Side-chain edits in a minibinder designed against FliW

The target was the flagellar assembly factor FliW from Hydrogenibacillus. Its modelled binding site combined nonpolar side chains on β-strands with neighbouring loops and helical residues, several of them charged.

Target sequence: MASVDDPVITFRRGLPGFQTYTRWRLFEEAPPFYVLEAAEAPAVALPVANPYAFYPDYAFALPDDVKDRLGPWEAPEDAVVLAVVTVRSPKEASTINLRAPIVVNVRTRLGEQVVLEDVPYSTRMPLFPKRPEPAEGRG

Starting sequence of the 63-residue helical minibinder: GKEELAKELESLYNRAEKAYKDEDSRAIFRIIAKFLKLHFKYPDEIPDESFDFLIKIYEELLQ

Co-folded model of the target and the binder:
């Protein structure tokens, strides 16, 4: 009843490493963390997170062609931004892909991974940004 | 706080054991996500090795 009615998000150009799966479901587990799960193969799952929870200054311009492909847009809240996370041990080795965010228009239920150009972000940003160590504390 | 946190951690570990046995990496990530949320709520009260253990079994399932 409930989750069966919840929408599939169509990624017409696929997702990283899973180009043949175009239909995905977004599960809200423990915000800011979510899971994208392929509709045809639920064992295929991609951990994602809200990148603004970890990098509050994260910002980018959505390319016009991507904006057109995901449209129409009616409100700013139509846009959901997700970033692929890679969880590692120790936890400080975990990363978040800020260079290639996943942008979803929740109204049209279309999504696309967008590789950003000319940005200070990498595909392997630390998931947990650390405070800089003082040089004196190195002792 | 400490009693509440300990109960939640025990529950998360029990669920992680089941998910690992079932080879359910998505379920492991759900548990990790809840653990990360607890870490934000209770900074410095959760041992790093508890978190690192959960990540280790998650990484093993991804291989």
């Amino acid at each position: 009843m409930a989750s069966v009615d919840d929408p599939v998000i169509t990624f017409r150009r696929g997702l990283p490493g899973f180009q043949t799966y175009t239909r995905w479901r977004l599960f809200e587990e423990a915000p800011p963390f979510y899971v994208l799960e392929a509709a045809e193969a639920p064992a295929v799952a991609l951990p994602v997170a809200n990148p603004y929870a970890f990098y509050p200054d994260y910002a980018f311009a959505l390319p016009d062609d991507v904006k057109d492909r995901l449209g129409p847009w009616e409100a700013p809240e139509d846009a959901v931004v997700l970033a692929v996370v890679t969880v590692r041990s120790p936890k400080e080795a975990s990363t978040i892909n800020l260079r290639a965010p996943i942008v979803v228009n929740v109204r049209t239920r279309l999504g696309e991974q967008v590789v950003l150009e000319d940005v200070p972000y990498s595909t392997r940003m630390p998931l947990f940004p650390k405070r800089p160590e003082p040089a004196e504390g190195r002792g | 706080g400490k009693e509440e946190l300990a109960k939640e951690l025990e529950s998360l570990y029990n669920r992680a054991e089941k998910a690992y046995k079932d080879e359910d990496s998505r379920a492991i990530f759900r548990i990790i996500a809840k653990f990360l949320k607890l870490h934000f709520k209770y900074p410095d009260e959760i041992p790093d090795e508890s978190f690192d253990f959960l990540i280790k079994i998650y990484e093993e399932l991804l291989q």

All structures and binding outcomes were computational estimates, and none was measured. A script chose the edits, and each candidate was built on and compared with the best design so far. The starting design could not be placed reliably on FliW, so its contacts were unknown.

D52E, in binder helix 3, was predicted to be neutral. It lengthened an acidic side chain by one methylene, but the binding mode remained uncertain and the edit was not kept.

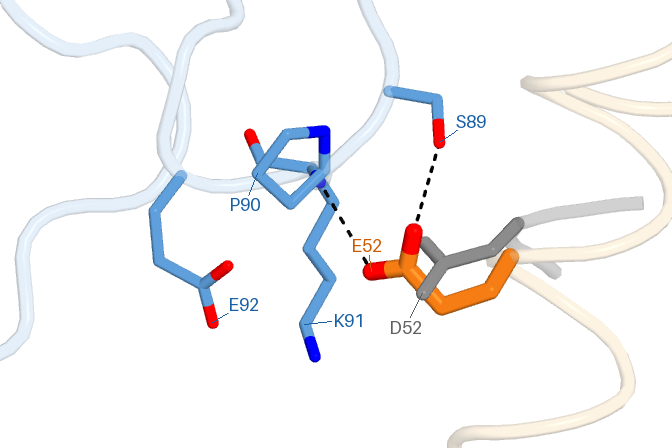
Binder edit D52E near target S89, P90, K91 and E92, with the old side chain gray, the new one orange and target residues blue. These views use one predicted model apiece and draw its polar contacts as dashes; some don't hold up in repeat predictions, and the text doesn't count them.

F29M and L36K, both in helix 2, lowered predicted affinity and were dropped. They removed an aromatic ring and put a charge in place of leucine. With no dependable complex, the loss could not be traced to either.

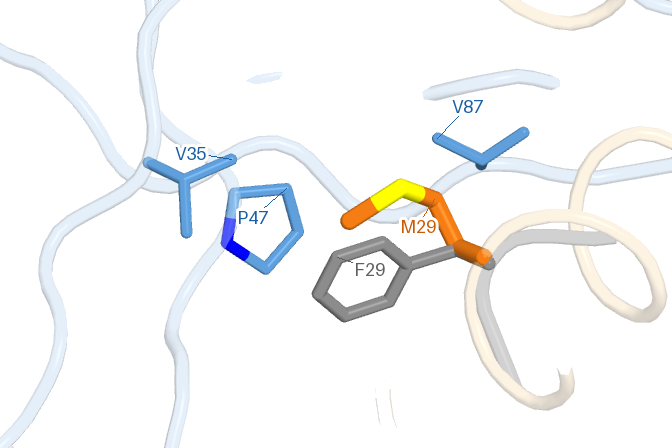
F29M near target V35, P47 and V87, with the old binder superimposed on the new pose.

K37H, in helix 2, left predicted affinity about the same. Exchanging a flexible cation for an imidazole ring did not settle the binder's placement, and the starting design was retained.

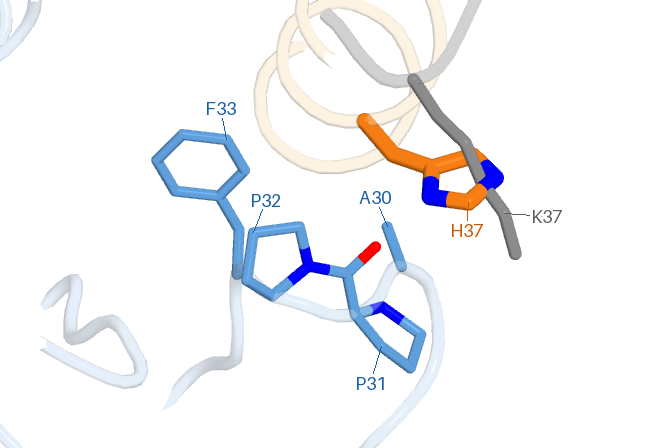
K37H beside target A30, P31, P32 and F33.

E17K in helix 1 and F40Q in helix 2 were together predicted to be neutral. The charge reversal and the swap of a phenyl ring for an amide produced no defined interface, and neither was kept.

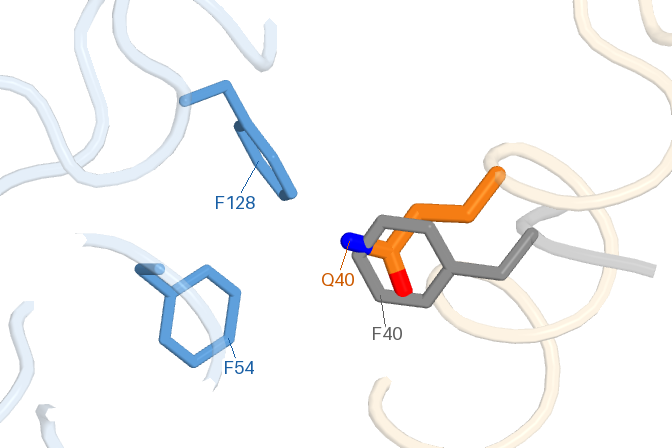
F40Q near target F54 and F128.

R26D and F40W in helix 2, with I55Q in helix 3, made binding less likely by the model. This candidate reversed a charge, enlarged a ring and made a nonpolar position polar. It offered no trustworthy contacts to explain the decline and was discarded.

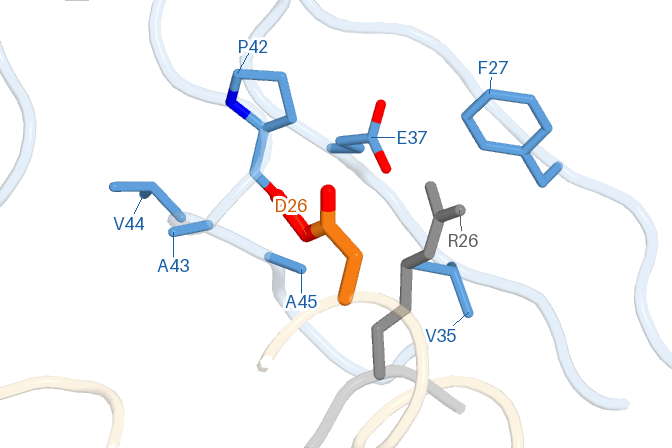
R26D with target F27, E37, P42 and their neighbours.

F40M in helix 2 and E59L in helix 3 were predicted to be beneficial, and both were carried forward. A well-defined complex now emerged, in which binder M40 rested against target P32 and F54, while binder L59 grazed target V87, R88 and S89. Flexible methionine may have fitted between the proline and phenyl rings better than phenylalanine, although removing the charge at position 59 could also have helped.

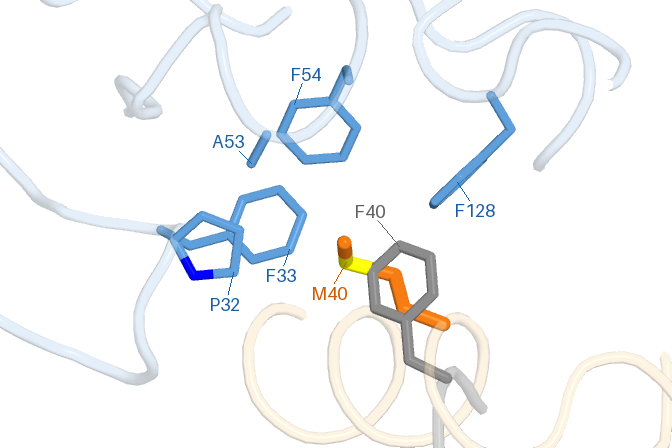
F40M among target P32, F33, F54 and F128.

F29H, in helix 2, raised predicted affinity greatly and was kept. Binder F29 had lain against target V35, P47 and V87, whereas H29 met V35, A45 and P47. Nearby, binder R30 gave up its packing and salt bridge with target E29 and settled on target F27, while binder A33 ceased to pack against target F33. The smaller, more polar ring may have let the helix sit better on the strands.

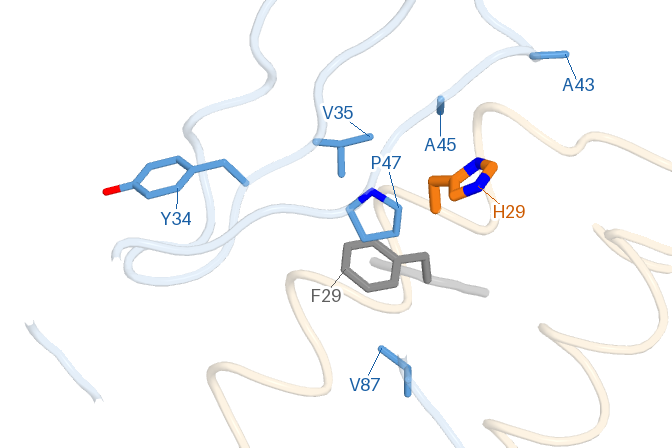
F29H with target V35, A45, P47 and V87.

K56S, in helix 3, was predicted to be neutral and was not adopted. The lysine had only brushed target S89, and serine made no lasting contact. Binder K34 also lost its contact with target A30, suggesting that neither interaction contributed much.

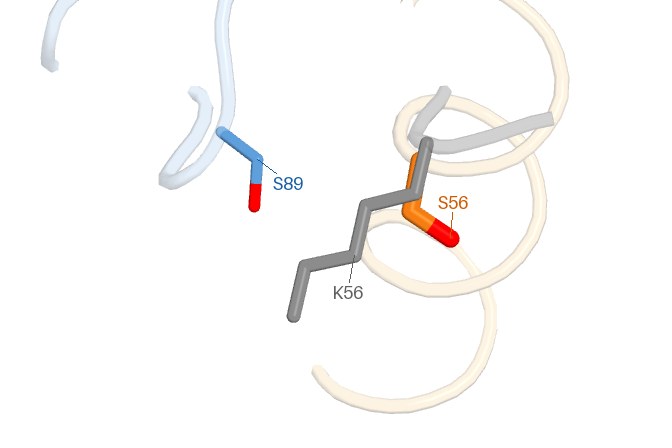
K56S beside target S89.

With R30F and A33W, both in helix 2, predicted affinity fell sharply, and the pair was rejected. Binder R30 had leaned on target F27 and formed a salt bridge with target E37, while binder A33 lay just within reach of target F27, A30, F33 and V35. The candidate had no reliable placement. Loss of the ion pair or crowding by tryptophan could each have been responsible.

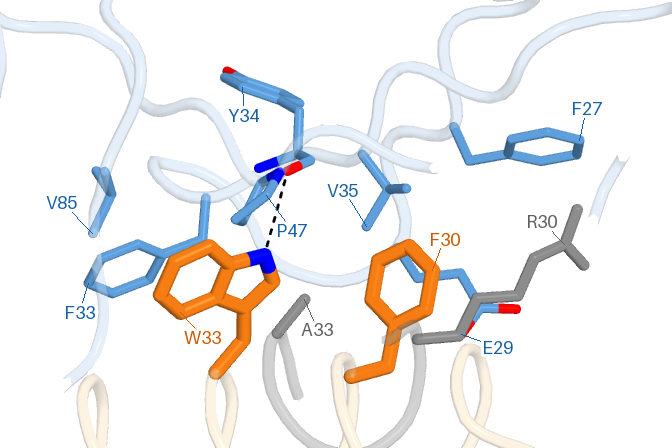
R30F and A33W near target F27, E29, F33 and V35.

A33K in helix 2 and F51L in helix 3 were predicted to be strongly deleterious and were dropped. The defined binding mode was again lost. Lysine put a long, charged side chain where alanine had faced nonpolar target residues, and leucine removed the ring that had rested on target K91. Both candidates that enlarged position 33 thus fared badly, consistent with limited room there, although neither isolated that edit.

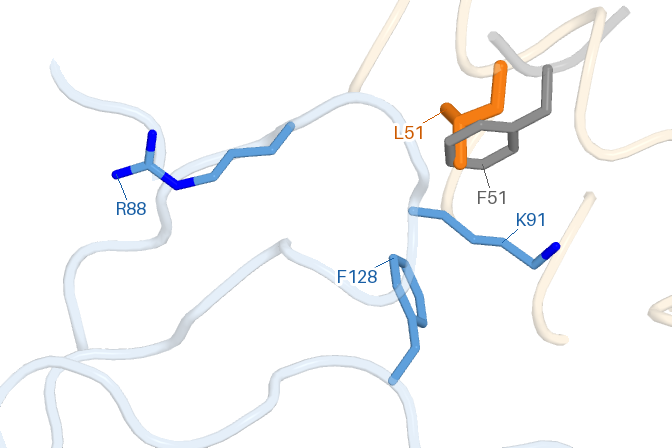
F51L near target R88, K91 and F128, with the candidate superimposed on the earlier design's pose.

H29V in helix 2 with Y58F in helix 3 made binding much less likely by the model, and neither was kept. Valine still contacted target V35, A45 and P47, while position 58 lost its faint contacts with target P47 and V87. Binder S25 gained a hydrogen bond to the backbone of target A43, and binder R26 and I32 gained packing against target E37 and V87, respectively. These contacts did not explain so large a loss.

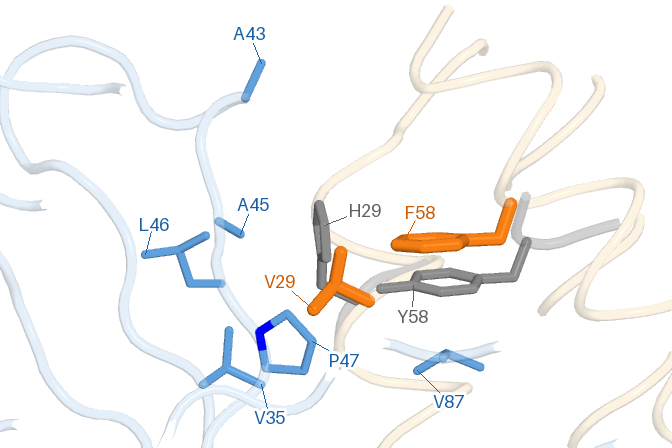
H29V and Y58F with target V35, A45, P47 and V87.

H29M alone lowered predicted affinity, so histidine stayed. Methionine preserved the contacts with target V35 and P47 but not A45, while binder R26 and I32 again reached target E37 and V87. A flexible nonpolar chain apparently suited this patch less well than a compact polar ring.

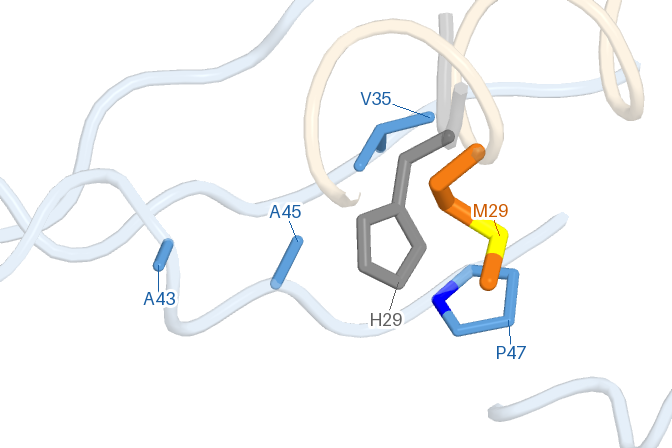
H29M near target V35, A43, A45 and P47.

K37H in helix 2, with D52E and Y58F in helix 3, was predicted to be beneficial, and this candidate became the best design so far. Binder H37 kept lysine's contact with target A30 and added a hydrogen bond to the backbone of target P31. Binder E52 retained aspartate's hydrogen bond to target S89, packed against P90 and hydrogen-bonded to the K91 backbone, though it approached the like charge of target E92. Binder F58 lacked tyrosine's light contacts with target P47 and V87.

Elsewhere, binder R26 and L59 gained packing against target E37 and V87, while binder H39 and I55 lost theirs against target F128 and R88, respectively. The new backbone hydrogen bonds plausibly helped, but no edit could be credited alone. K37H and D52E had each been neutral in the starting design, perhaps because such bonds require an already seated binder.

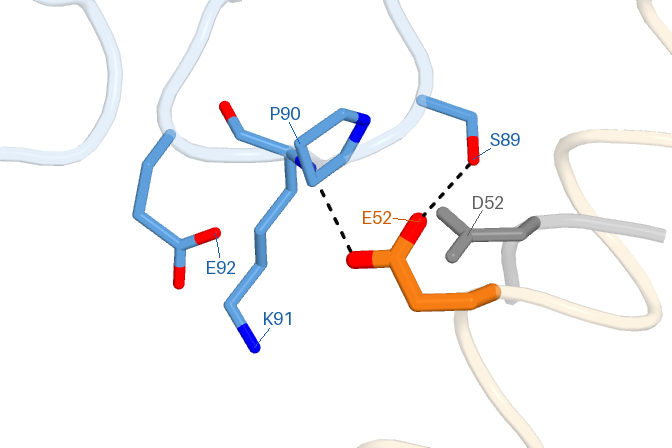
D52E alongside target S89, P90, K91 and E92.

L36I in helix 2 and I55W in helix 3 caused a large fall in predicted affinity and were discarded. Binder L36 had contacted target F33 and V87, and binder I55 target V87 and S89, but the candidate no longer docked convincingly. Since both replacements were hydrophobic, altered branching or added bulk was the likely difficulty.

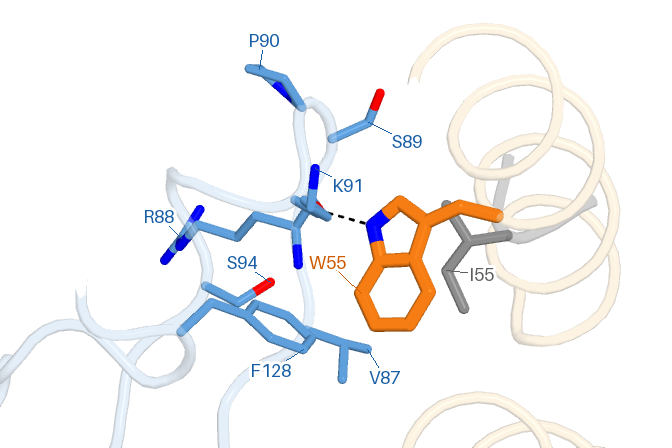
I55W near target V87, R88, S89, K91 and F128.

H29M, now made on the design containing H37, E52 and F58, was predicted to be strongly deleterious and was rejected. Histidine's packing against target V35, A45 and P47 gave way to an uncertain binding mode. The penalty was larger than before, suggesting that its size depended on the rest of the binder.

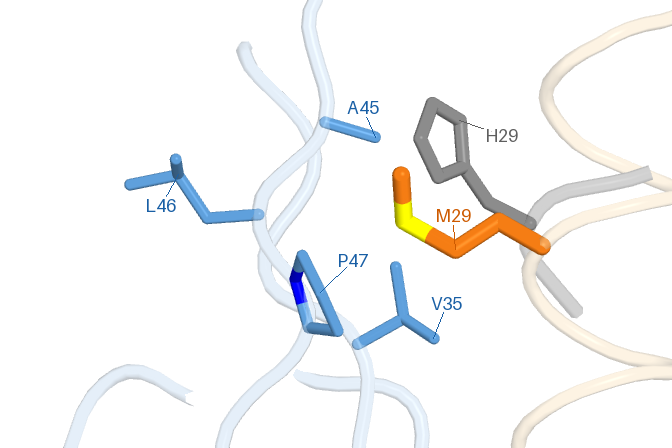
H29M with target V35, A45, L46 and P47.

L36F and M40D in helix 2, with E52Y in helix 3, made binding far less likely by the model and were not retained. No dependable complex remained. Phenylalanine may have crowded target F33 and V87, aspartate brought a charge to the nonpolar patch of target P32, F33 and F54, and tyrosine replaced the glutamate that had hydrogen-bonded to target S89 and K91. Their effects could not be separated.

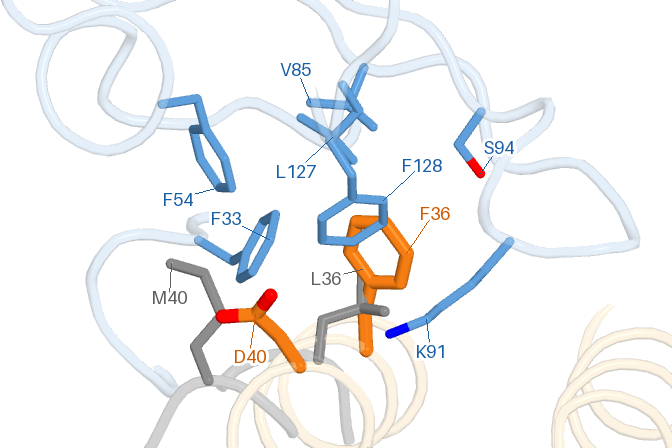
L36F and M40D near target F33, F54, V85 and F128.

H29I reduced predicted affinity steeply and was dropped. Isoleucine touched target V35, A45 and P47 just as histidine had, so the contacts did not account for the result. Histidine's combination of flatness and polarity, which phenylalanine, valine, methionine and isoleucine all lack, may have mattered.

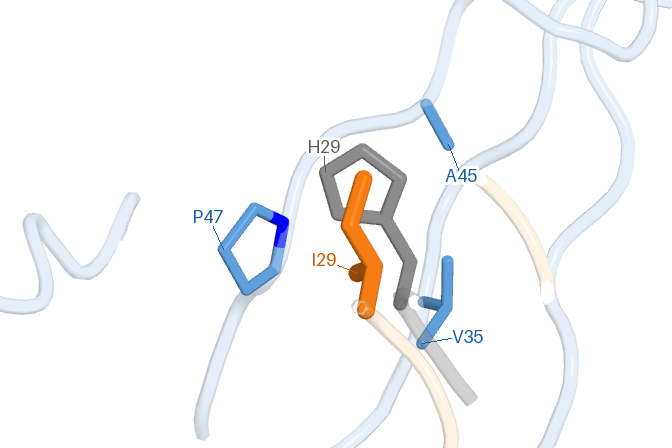
H29I beside target V35, A45 and P47.

The best design overall carried F29H, K37H, F40M, D52E, Y58F and E59L, and by the model it was far more likely to bind than the starting design.

Final sequence: GKEELAKELESLYNRAEKAYKDEDSRAIHRIIAKFLHLHMKYPDEIPDESFEFLIKIFLELLQ

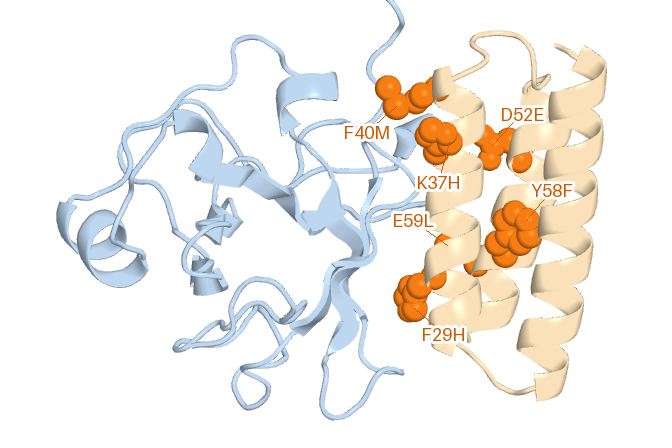
The final complex, with FliW pale blue, the binder pale orange and side chains that differ from the start shown as orange spheres.

The predictions favored an interface carried by binder helices 2 and 3. Their clearest preference was for histidine at binder position 29, against target V35, A45 and P47. Nonpolar packing came from binder L36 on target F33 and V87, binder M40 on target P32, F33 and F54, and binder I32, I55 and L59 around target V87. Binder H37 and E52 supplied hydrogen bonds to the target backbone, and the ring of binder F51 lay against target K91. Binder R30, D44 and D48 formed salt bridges with target E37, R131 and K91, respectively, although positions 32, 44 and 48 were never varied.

The predictions disfavored every nonpolar alternative tried at binder position 29, even when the same contacts survived. On the weaker evidence of combined edits, they also favored keeping arginine at 30, a small residue at 33, leucine at 36, phenylalanine at 51, glutamate at 52 and isoleucine at 55, and avoiding a negative charge or a large aromatic ring at 40.